# Fitting a nanobody to a PAS domain

A leucine on one of the target's helices offers a binder two kinds of grip: a greasy side chain to lean on and a backbone to hydrogen-bond with. The target is a PAS domain-containing protein from Nocardiaceae, and the binder is a nanobody. Every structure and binding effect here comes from a prediction model, not a laboratory test.

Target: MRSDRATTLHDGSGALAFYNSACSNLLGYDSGELALLGSSAVLHPADTEALADATARAYAALDGSADARLRLVHKDGGAVEVDLELSRVQVGDRRYLLVESTPVAPAA

Starting nanobody: QVQLVETGGGLVQPGGSLRLSCTASGFSIKDYYATWYRQAPGKQRELVAVINPGGDETNYTDSVRGRFTISRDNTKNMVYLQMNSLKPEDTAVYYCNVVGGSSWGQGTQVTVSS

Modelled complex:
Amino acid sequence: MRSDRATTLHDGSGALAFYNSACSNLLGYDSGELALLGSSAVLHPADTEALADATARAYAALDGSADARLRLVHKDGGAVEVDLELSRVQVGDRRYLLVESTPVAPAA
Amino acid sequence: QVQLVETGGGLVQPGGSLRLSCTASGFSIKDYYATWYRQAPGKQRELVAVINPGGDETNYTDSVRGRFTISRDNTKNMVYLQMNSLKPEDTAVYYCNVVGGSSWGQGTQVTVSS
Repeated sequence: MRSDRATTLHDGSGALAFYNSACSNLLGYDSGELALLGSSAVLHPADTEALADATARAYAALDGSADARLRLVHKDGGAVEVDLELSRVQVGDRRYLLVESTPVAPAA
Repeated sequence: QVQLVETGGGLVQPGGSLRLSCTASGFSIKDYYATWYRQAPGKQRELVAVINPGGDETNYTDSVRGRFTISRDNTKNMVYLQMNSLKPEDTAVYYCNVVGGSSWGQGTQVTVSS
């Protein structure tokens, strides 16, 4: 993965298969913590349905992609609003969901 | 007002067991992933165990997998850590928290010594 954005890759069960260091910068968790927590733990509890909807749309879309705006939870307790881009990707003979998260800039 | 209180620590011989409890007050734990961390002297606090809100999905750091069990009782606003087959390297202060929680309790000391 070559991205400056916070990037995760999820297998068919939703389990985290990959994440990059930008995830740590975005959320304040170190790499060992993120591996244990998984992606569901850092999703804001009110946005569970929004993520499920975006995931379903990515799987259903012809181009295999969807987007959503939702909130993640920083280790210090603050919500981090992000624009997610979700894509179905093939790596070898396995299918994954690629998720790229971009923080929404604070209002000026 | 928001408070997490850890209890159940103590001195135990290698191979022994302890059950830690975490009581949350000032908020309801039911919607949050819950965690146990530990911190040995001179080391950074490390995540040990995680449990989802429903209590049916757990994960552990490799050094404790198969020996420690995290559980929760949302009706009592409590989280637990059953620690079996304890080793000297498990000696630490143990803290509970929720994902996104900014408040830490005092922790409970676990000492495993022959």

Numbering runs sequentially along each chain, not by an antibody scheme. At the start, the binder's Tyr37, Leu47, Val50 and Asn59 meet the target's Glu33, Leu36 and Leu37, while the binder's Tyr33 and Val99 sit near the target's Ala41. Each design mutates the template, meaning the best nanobody so far, and is compared with it.

## G101L

Problem: Is the G101L variant predicted to bind more strongly?

Solution: No, it appears comparable. In CDR3, Gly101 grazes the target's Lys75, and leucine only grazes Gly77 instead. The binder's Ser102 settles against the target's Asp76, but the template stays.

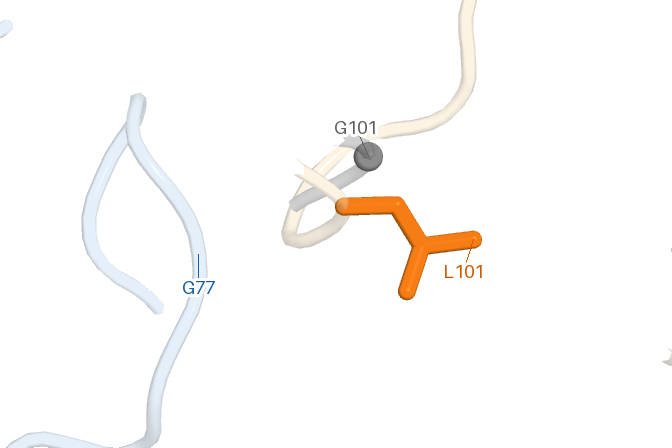
G101L beside the target's Gly77, with the old side chain gray, the new one orange and target residues blue. These views use one predicted model apiece and draw its polar contacts as dashes; the text goes by what most predictions agree on, which may be fewer bonds.

## V50Q/G100L

Problem: Does predicted binding get worse or better with V50Q/G100L?

Solution: Far worse, and the model cannot place the nanobody confidently. Val50 in CDR2 normally rests on the target's Leu37, while Gly100 in CDR3 skims Tyr29 and the stretch from Val73 to Gly77. Added polarity at the first spot or bulk at the second could be responsible.

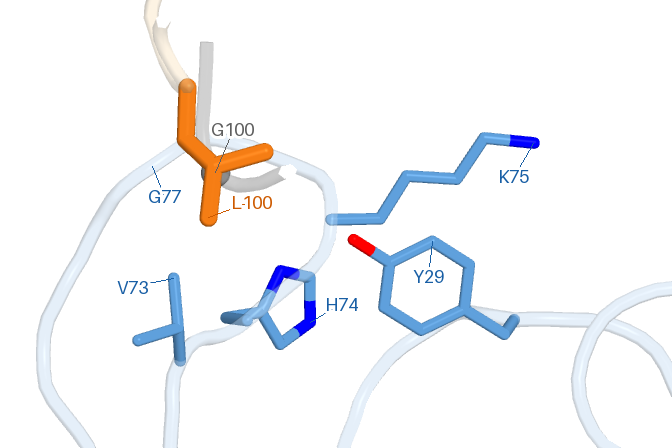
G100L laid onto the template's pose, near the target's Tyr29, Val73 and Lys75.

## G100D

Problem: In what direction, if any, would G100D move predicted binding?

Solution: Sharply downward, with no reliable pose. Glycine lies close to the target's loop around Asp76, so a side chain probably crowds it, and a negative charge may add repulsion.

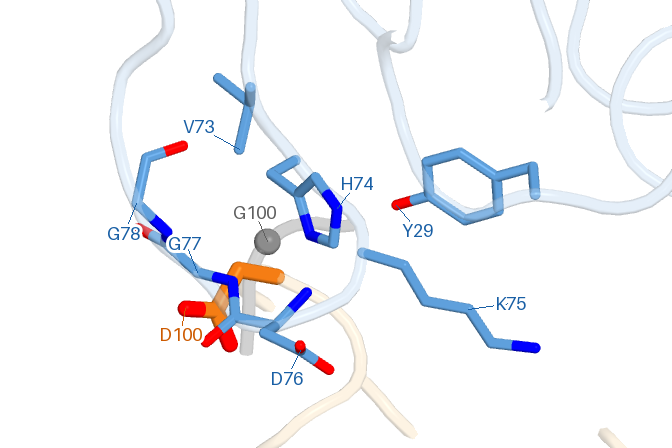
G100D laid onto the template's pose, near the target's Tyr29 and Val73 to Gly78.

## V99P

Problem: Is V99P expected to strengthen binding?

Solution: No, it is probably neutral. This CDR3 position trades the target's Ala41 for Val73. The binder's Asp31 gains contact with Pro45, and its Tyr37 with Glu33 and Lys75, but the template stays.

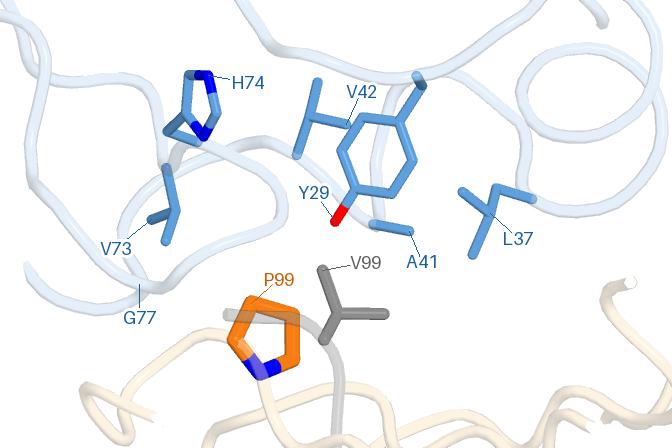
V99P among the target's Ala41, Val42 and Val73.

## V50W

Problem: Is the V50W variant predicted to bind more strongly?

Solution: No, it appears far weaker, and its placement is uncertain. Valine makes a compact hydrophobic contact with the target's Leu37, where tryptophan's double ring probably lacks room.

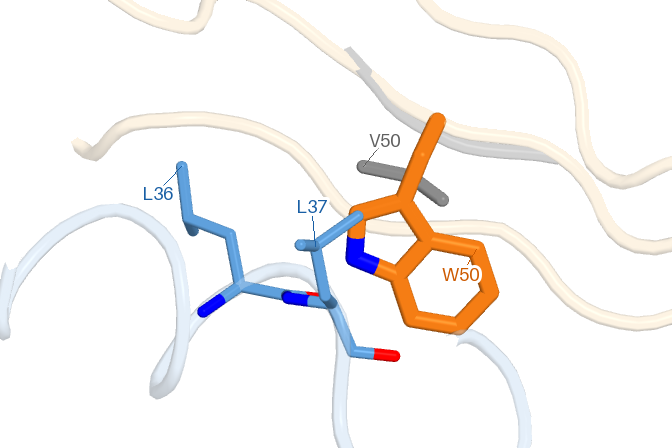
V50W laid onto the template's pose, beside the target's Leu36 and Leu37.

## S102N

Problem: Does modelled binding get worse or better with S102N?

Solution: Most likely neither. Ser102 in CDR3 just brushes the target's Asp76, whereas asparagine rests against it and hydrogen-bonds to its backbone. That bond may merely replace one with water. The template stays.

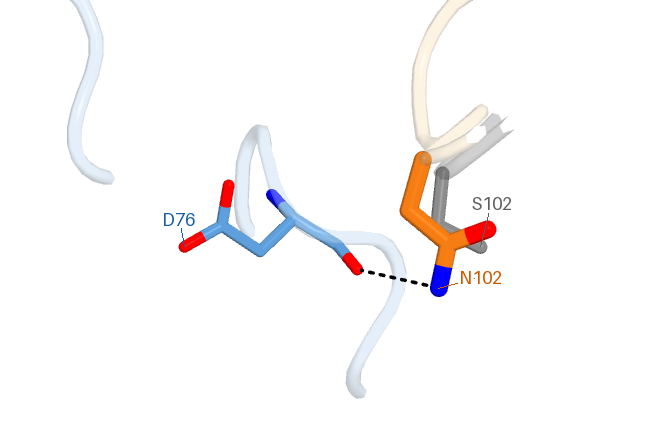
S102N next to the target's Asp76.

## Y33E/G101A

Problem: Which way, if any, would Y33E/G101A move predicted binding?

Solution: Far downward, leaving no dependable pose. In the template, Tyr33 of CDR1 covers the target's Ser40 and Ala41, and Gly101 grazes Lys75. Swapping a ring for a charge over those small residues is a plausible cause, but this design cannot separate the mutations.

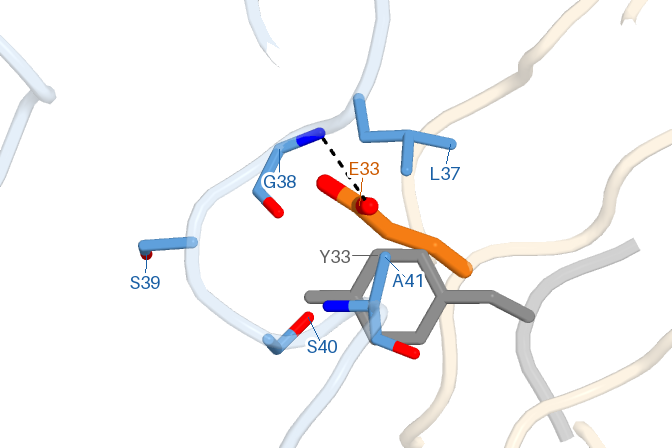
Y33E near the target's Leu37, Ser40 and Ala41.

## N59D

Problem: Is N59D expected to strengthen binding?

Solution: No, it probably weakens it. Asn59 in CDR2 leans on the target's Leu36 and hydrogen-bonds to its backbone. Aspartate keeps the packing but loses the bond, presumably because it lacks the amide NH₂ to donate one.

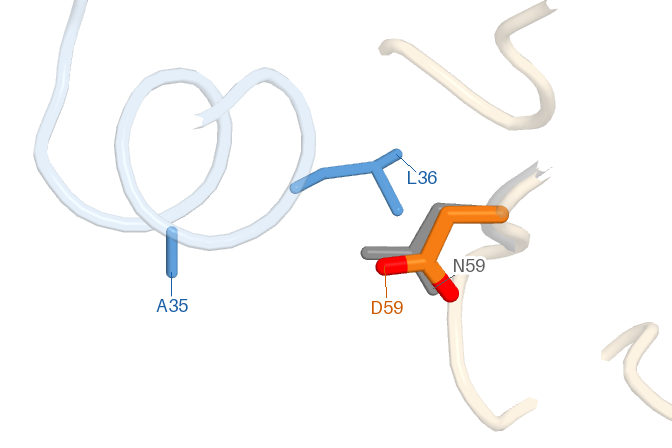
N59D beside the target's Ala35 and Leu36.

## Y32W

Problem: Is the Y32W variant predicted to bind more strongly?

Solution: Yes, it appears to. Tyr32 in CDR1 has no lasting contact, but tryptophan reaches the target's Pro45, as the binder's Asp31 now does too. Broad aromatic faces often sit well against proline rings. Y32W joins the template.

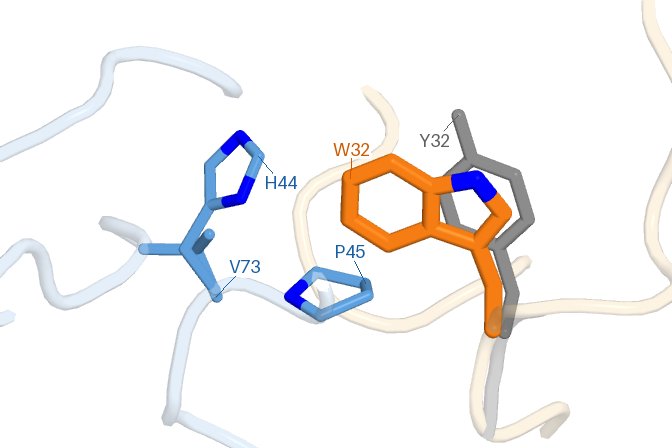
Y32W near the target's His44, Pro45 and Val73.

## D56N/S102K

Problem: Does predicted binding get worse or better with D56N/S102K?

Solution: Better, most likely. Position 56 in CDR2 makes no stable contact as either residue. Ser102 only brushes the target's Asp76 and Gly77, while lysine lies against Gly77, and the binder's Trp32 also reaches Val73. Both mutations make the nanobody more positive, which may suit this acidic target, though neither can take the credit alone. Both join the template.

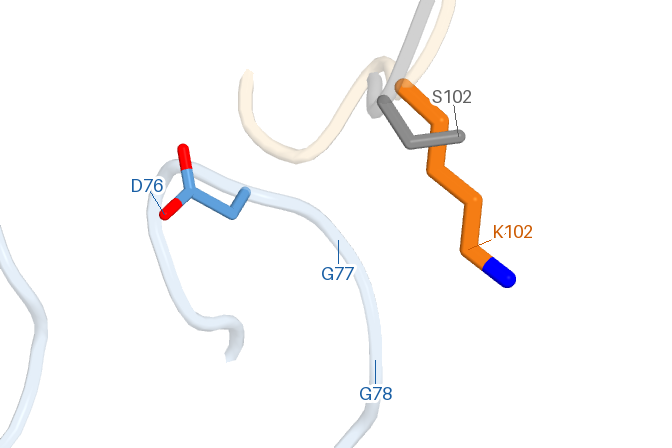
S102K along the target's Asp76, Gly77 and Gly78.

## N59F

Problem: In what direction, if any, would N59F move predicted binding?

Solution: Steeply downward, with no trustworthy pose. Phenylalanine cannot make asparagine's hydrogen bond to the target's Leu36 backbone, and its ring may also crowd the helix.

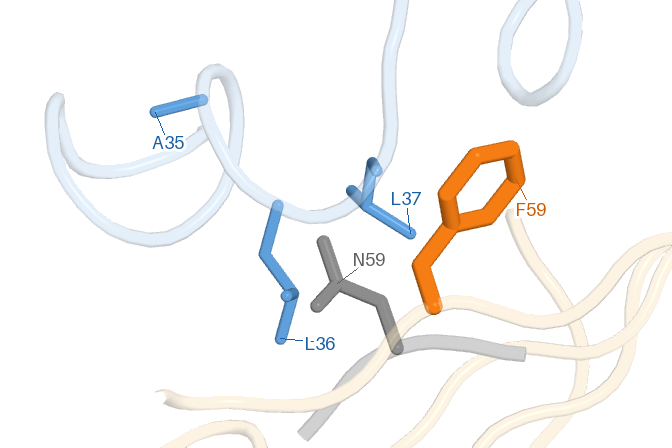
N59F near the target's Ala35, Leu36 and Leu37.

## Y33V

Problem: Is Y33V expected to strengthen binding?

Solution: No, it probably weakens it. Tyrosine spans the target's Ser40 and Ala41, but the shorter valine reaches only Ala41. The binder's Trp32 also loses Val73, suggesting that these neighbors depend on each other.

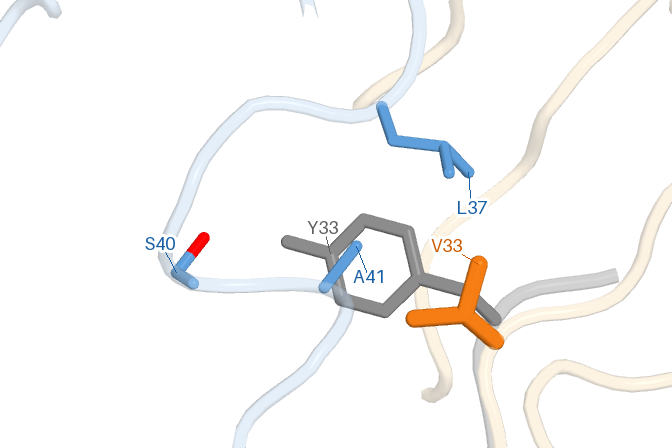
Y33V near the target's Leu37, Ser40 and Ala41.

## W32Y/K102S

Problem: Is the W32Y/K102S variant predicted to bind more strongly?

Solution: No, it appears weaker. Position 32 lets go of the target's Pro45 and Val73, position 102 goes from resting on Gly77 to brushing Asp76, and the binder's Val50 loses Leu36. Only D56N remains of the earlier mutations, and alone it does not preserve the predicted gain.

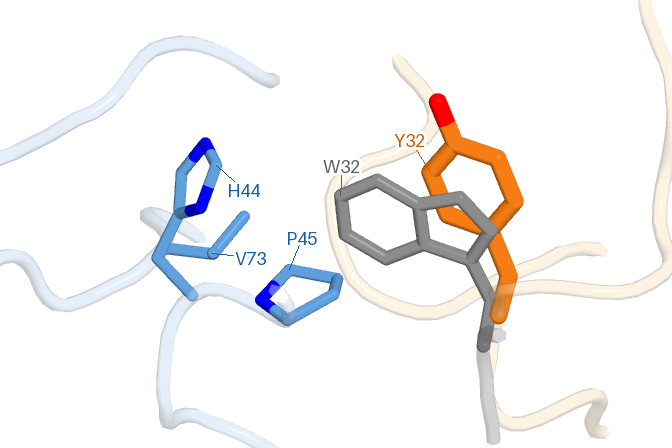
W32Y near the target's His44, Pro45 and Val73.

## W32M/G100V

Problem: Does modelled binding get worse or better with W32M/G100V?

Solution: Much worse, most likely. Methionine gives up tryptophan's hold on the target's Pro45 and Val73. Val100 touches those residues instead, but without Gly100's backbone hydrogen bond to the target's Tyr29. The binder's Asp31 and Lys102 also lose their contacts. Either mutation could be to blame.

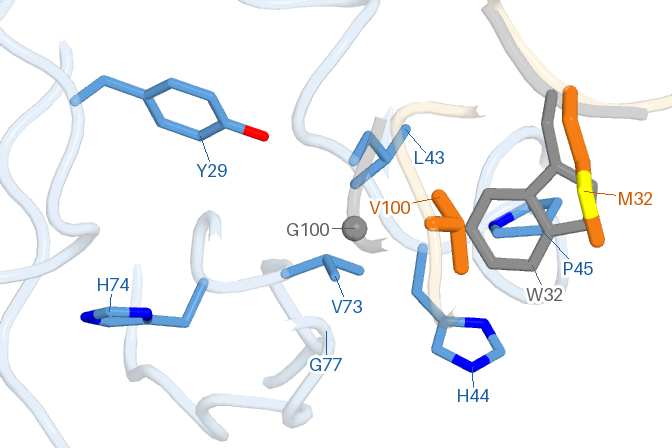
W32M and G100V around the target's Tyr29, Pro45 and Val73.

## Y33W/N59W

Problem: Which way, if any, would Y33W/N59W move predicted binding?

Solution: Far downward, and the model settles on no convincing pose. Large rings replace both the tyrosine over the target's Ser40 and Ala41 and the asparagine bonded to Leu36. Either may be too bulky.

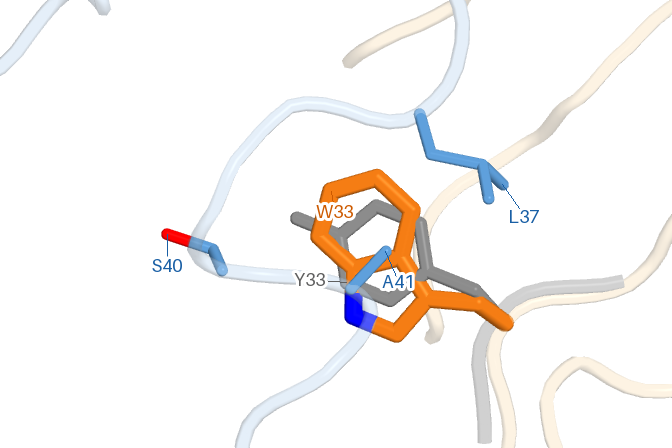
Y33W laid onto the template's pose, near the target's Leu37, Ser40 and Ala41.

## N59L

Problem: Is N59L expected to strengthen binding?

Solution: No, it probably weakens it greatly, and the pose becomes uncertain. Leucine is close to asparagine in size but cannot hydrogen-bond to the target's Leu36 backbone. Together with the aspartate and phenylalanine results, this points to the amide as the important feature.

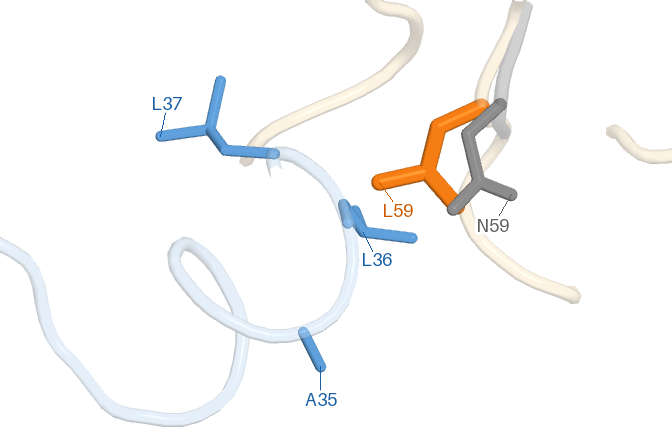
N59L laid onto the template's pose, beside the target's Ala35, Leu36 and Leu37.

## G101A

Problem: Is the G101A variant predicted to bind more strongly?

Solution: Yes, it appears to. Glycine grazes the target's Lys75, and alanine also grazes Asp76 and Gly77. The binder's Val99 shifts from Ala41 to Val73, and its Leu47 loses Leu37. These contacts do not clearly explain the gain, though a methyl group may steady CDR3 without leucine's bulk. G101A joins the template.

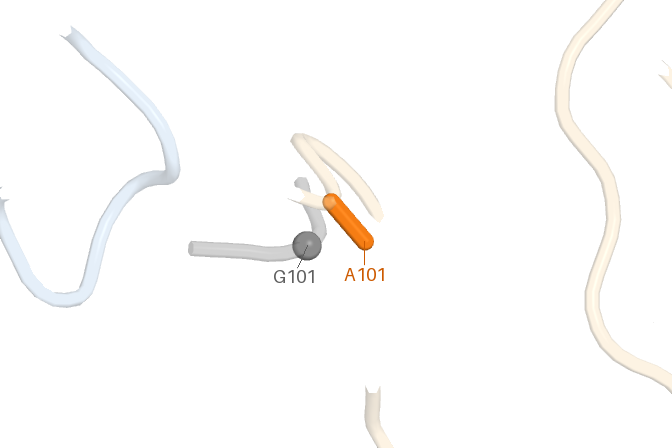
G101A, with no target residue close enough to be drawn.

## Y33L

Problem: Does predicted binding get worse or better with Y33L?

Solution: Far worse, most likely. Like valine, leucine keeps the target's Ala41 but loses Ser40. The binder's Leu47 regains Leu37, which evidently does not compensate.

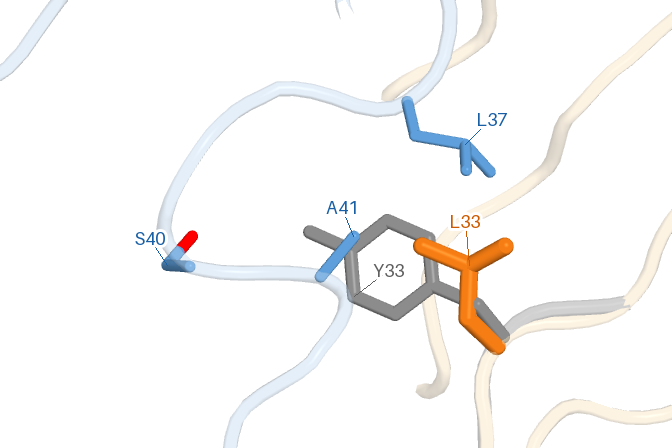
Y33L near the target's Leu37, Ser40 and Ala41.

## Y33F

Problem: In what direction, if any, would Y33F move predicted binding?

Solution: Sharply downward. Phenylalanine still covers the target's Ser40 and Ala41, and the binder's Leu47 regains Leu37, so the contacts do not explain the drop. Tyrosine's hydroxyl appears to matter, although no hydrogen bond from it to the target is seen.

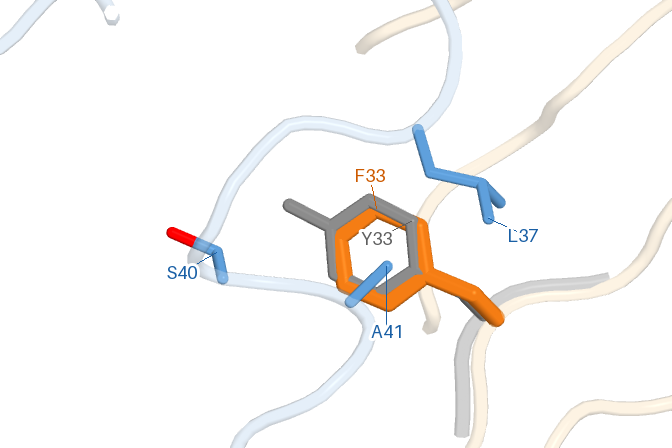
Y33F near the target's Leu37, Ser40 and Ala41.

## What this target wants

The best design is Y32W/D56N/G101A/S102K. It is predicted to bind far better than the starting nanobody, with a confidently modelled interface.

Final nanobody: QVQLVETGGGLVQPGGSLRLSCTASGFSIKDWYATWYRQAPGKQRELVAVINPGGNETNYTDSVRGRFTISRDNTKNMVYLQMNSLKPEDTAVYYCNVVGAKSWGQGTQVTVSS

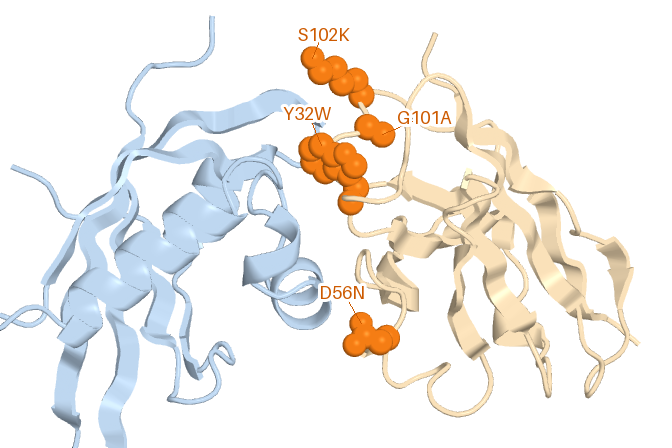
The final complex, with the target pale blue, the binder pale orange and the mutated side chains as orange spheres.

On the helical side of the site, the predictions favor keeping the binder's original residues. Asn59 offers an amide to the target's Leu36 backbone, compact Val50 rests on Leu36 and Leu37, and Tyr33, hydroxyl included, covers Ser40 and Ala41. The framework's Tyr37 hydrogen-bonds to the target's Glu33, and Leu47 lies against Glu33 and Leu36, though neither position was varied.

On the loop side, they favor tryptophan at binder position 32, against the target's His44, Pro45 and Val73, with the binder's Asp31 also touching Pro45. In CDR3 they favor valine or proline at 99, glycine at 100 and a small alanine at 101. Lys102, against the target's Gly77, is favored as a pair with Asn56.

The predictions argue against any side chain tried at binder position 100, a large ring at 50, an acidic or hydrophobic residue at 59, and every tested replacement for Tyr33, even phenylalanine.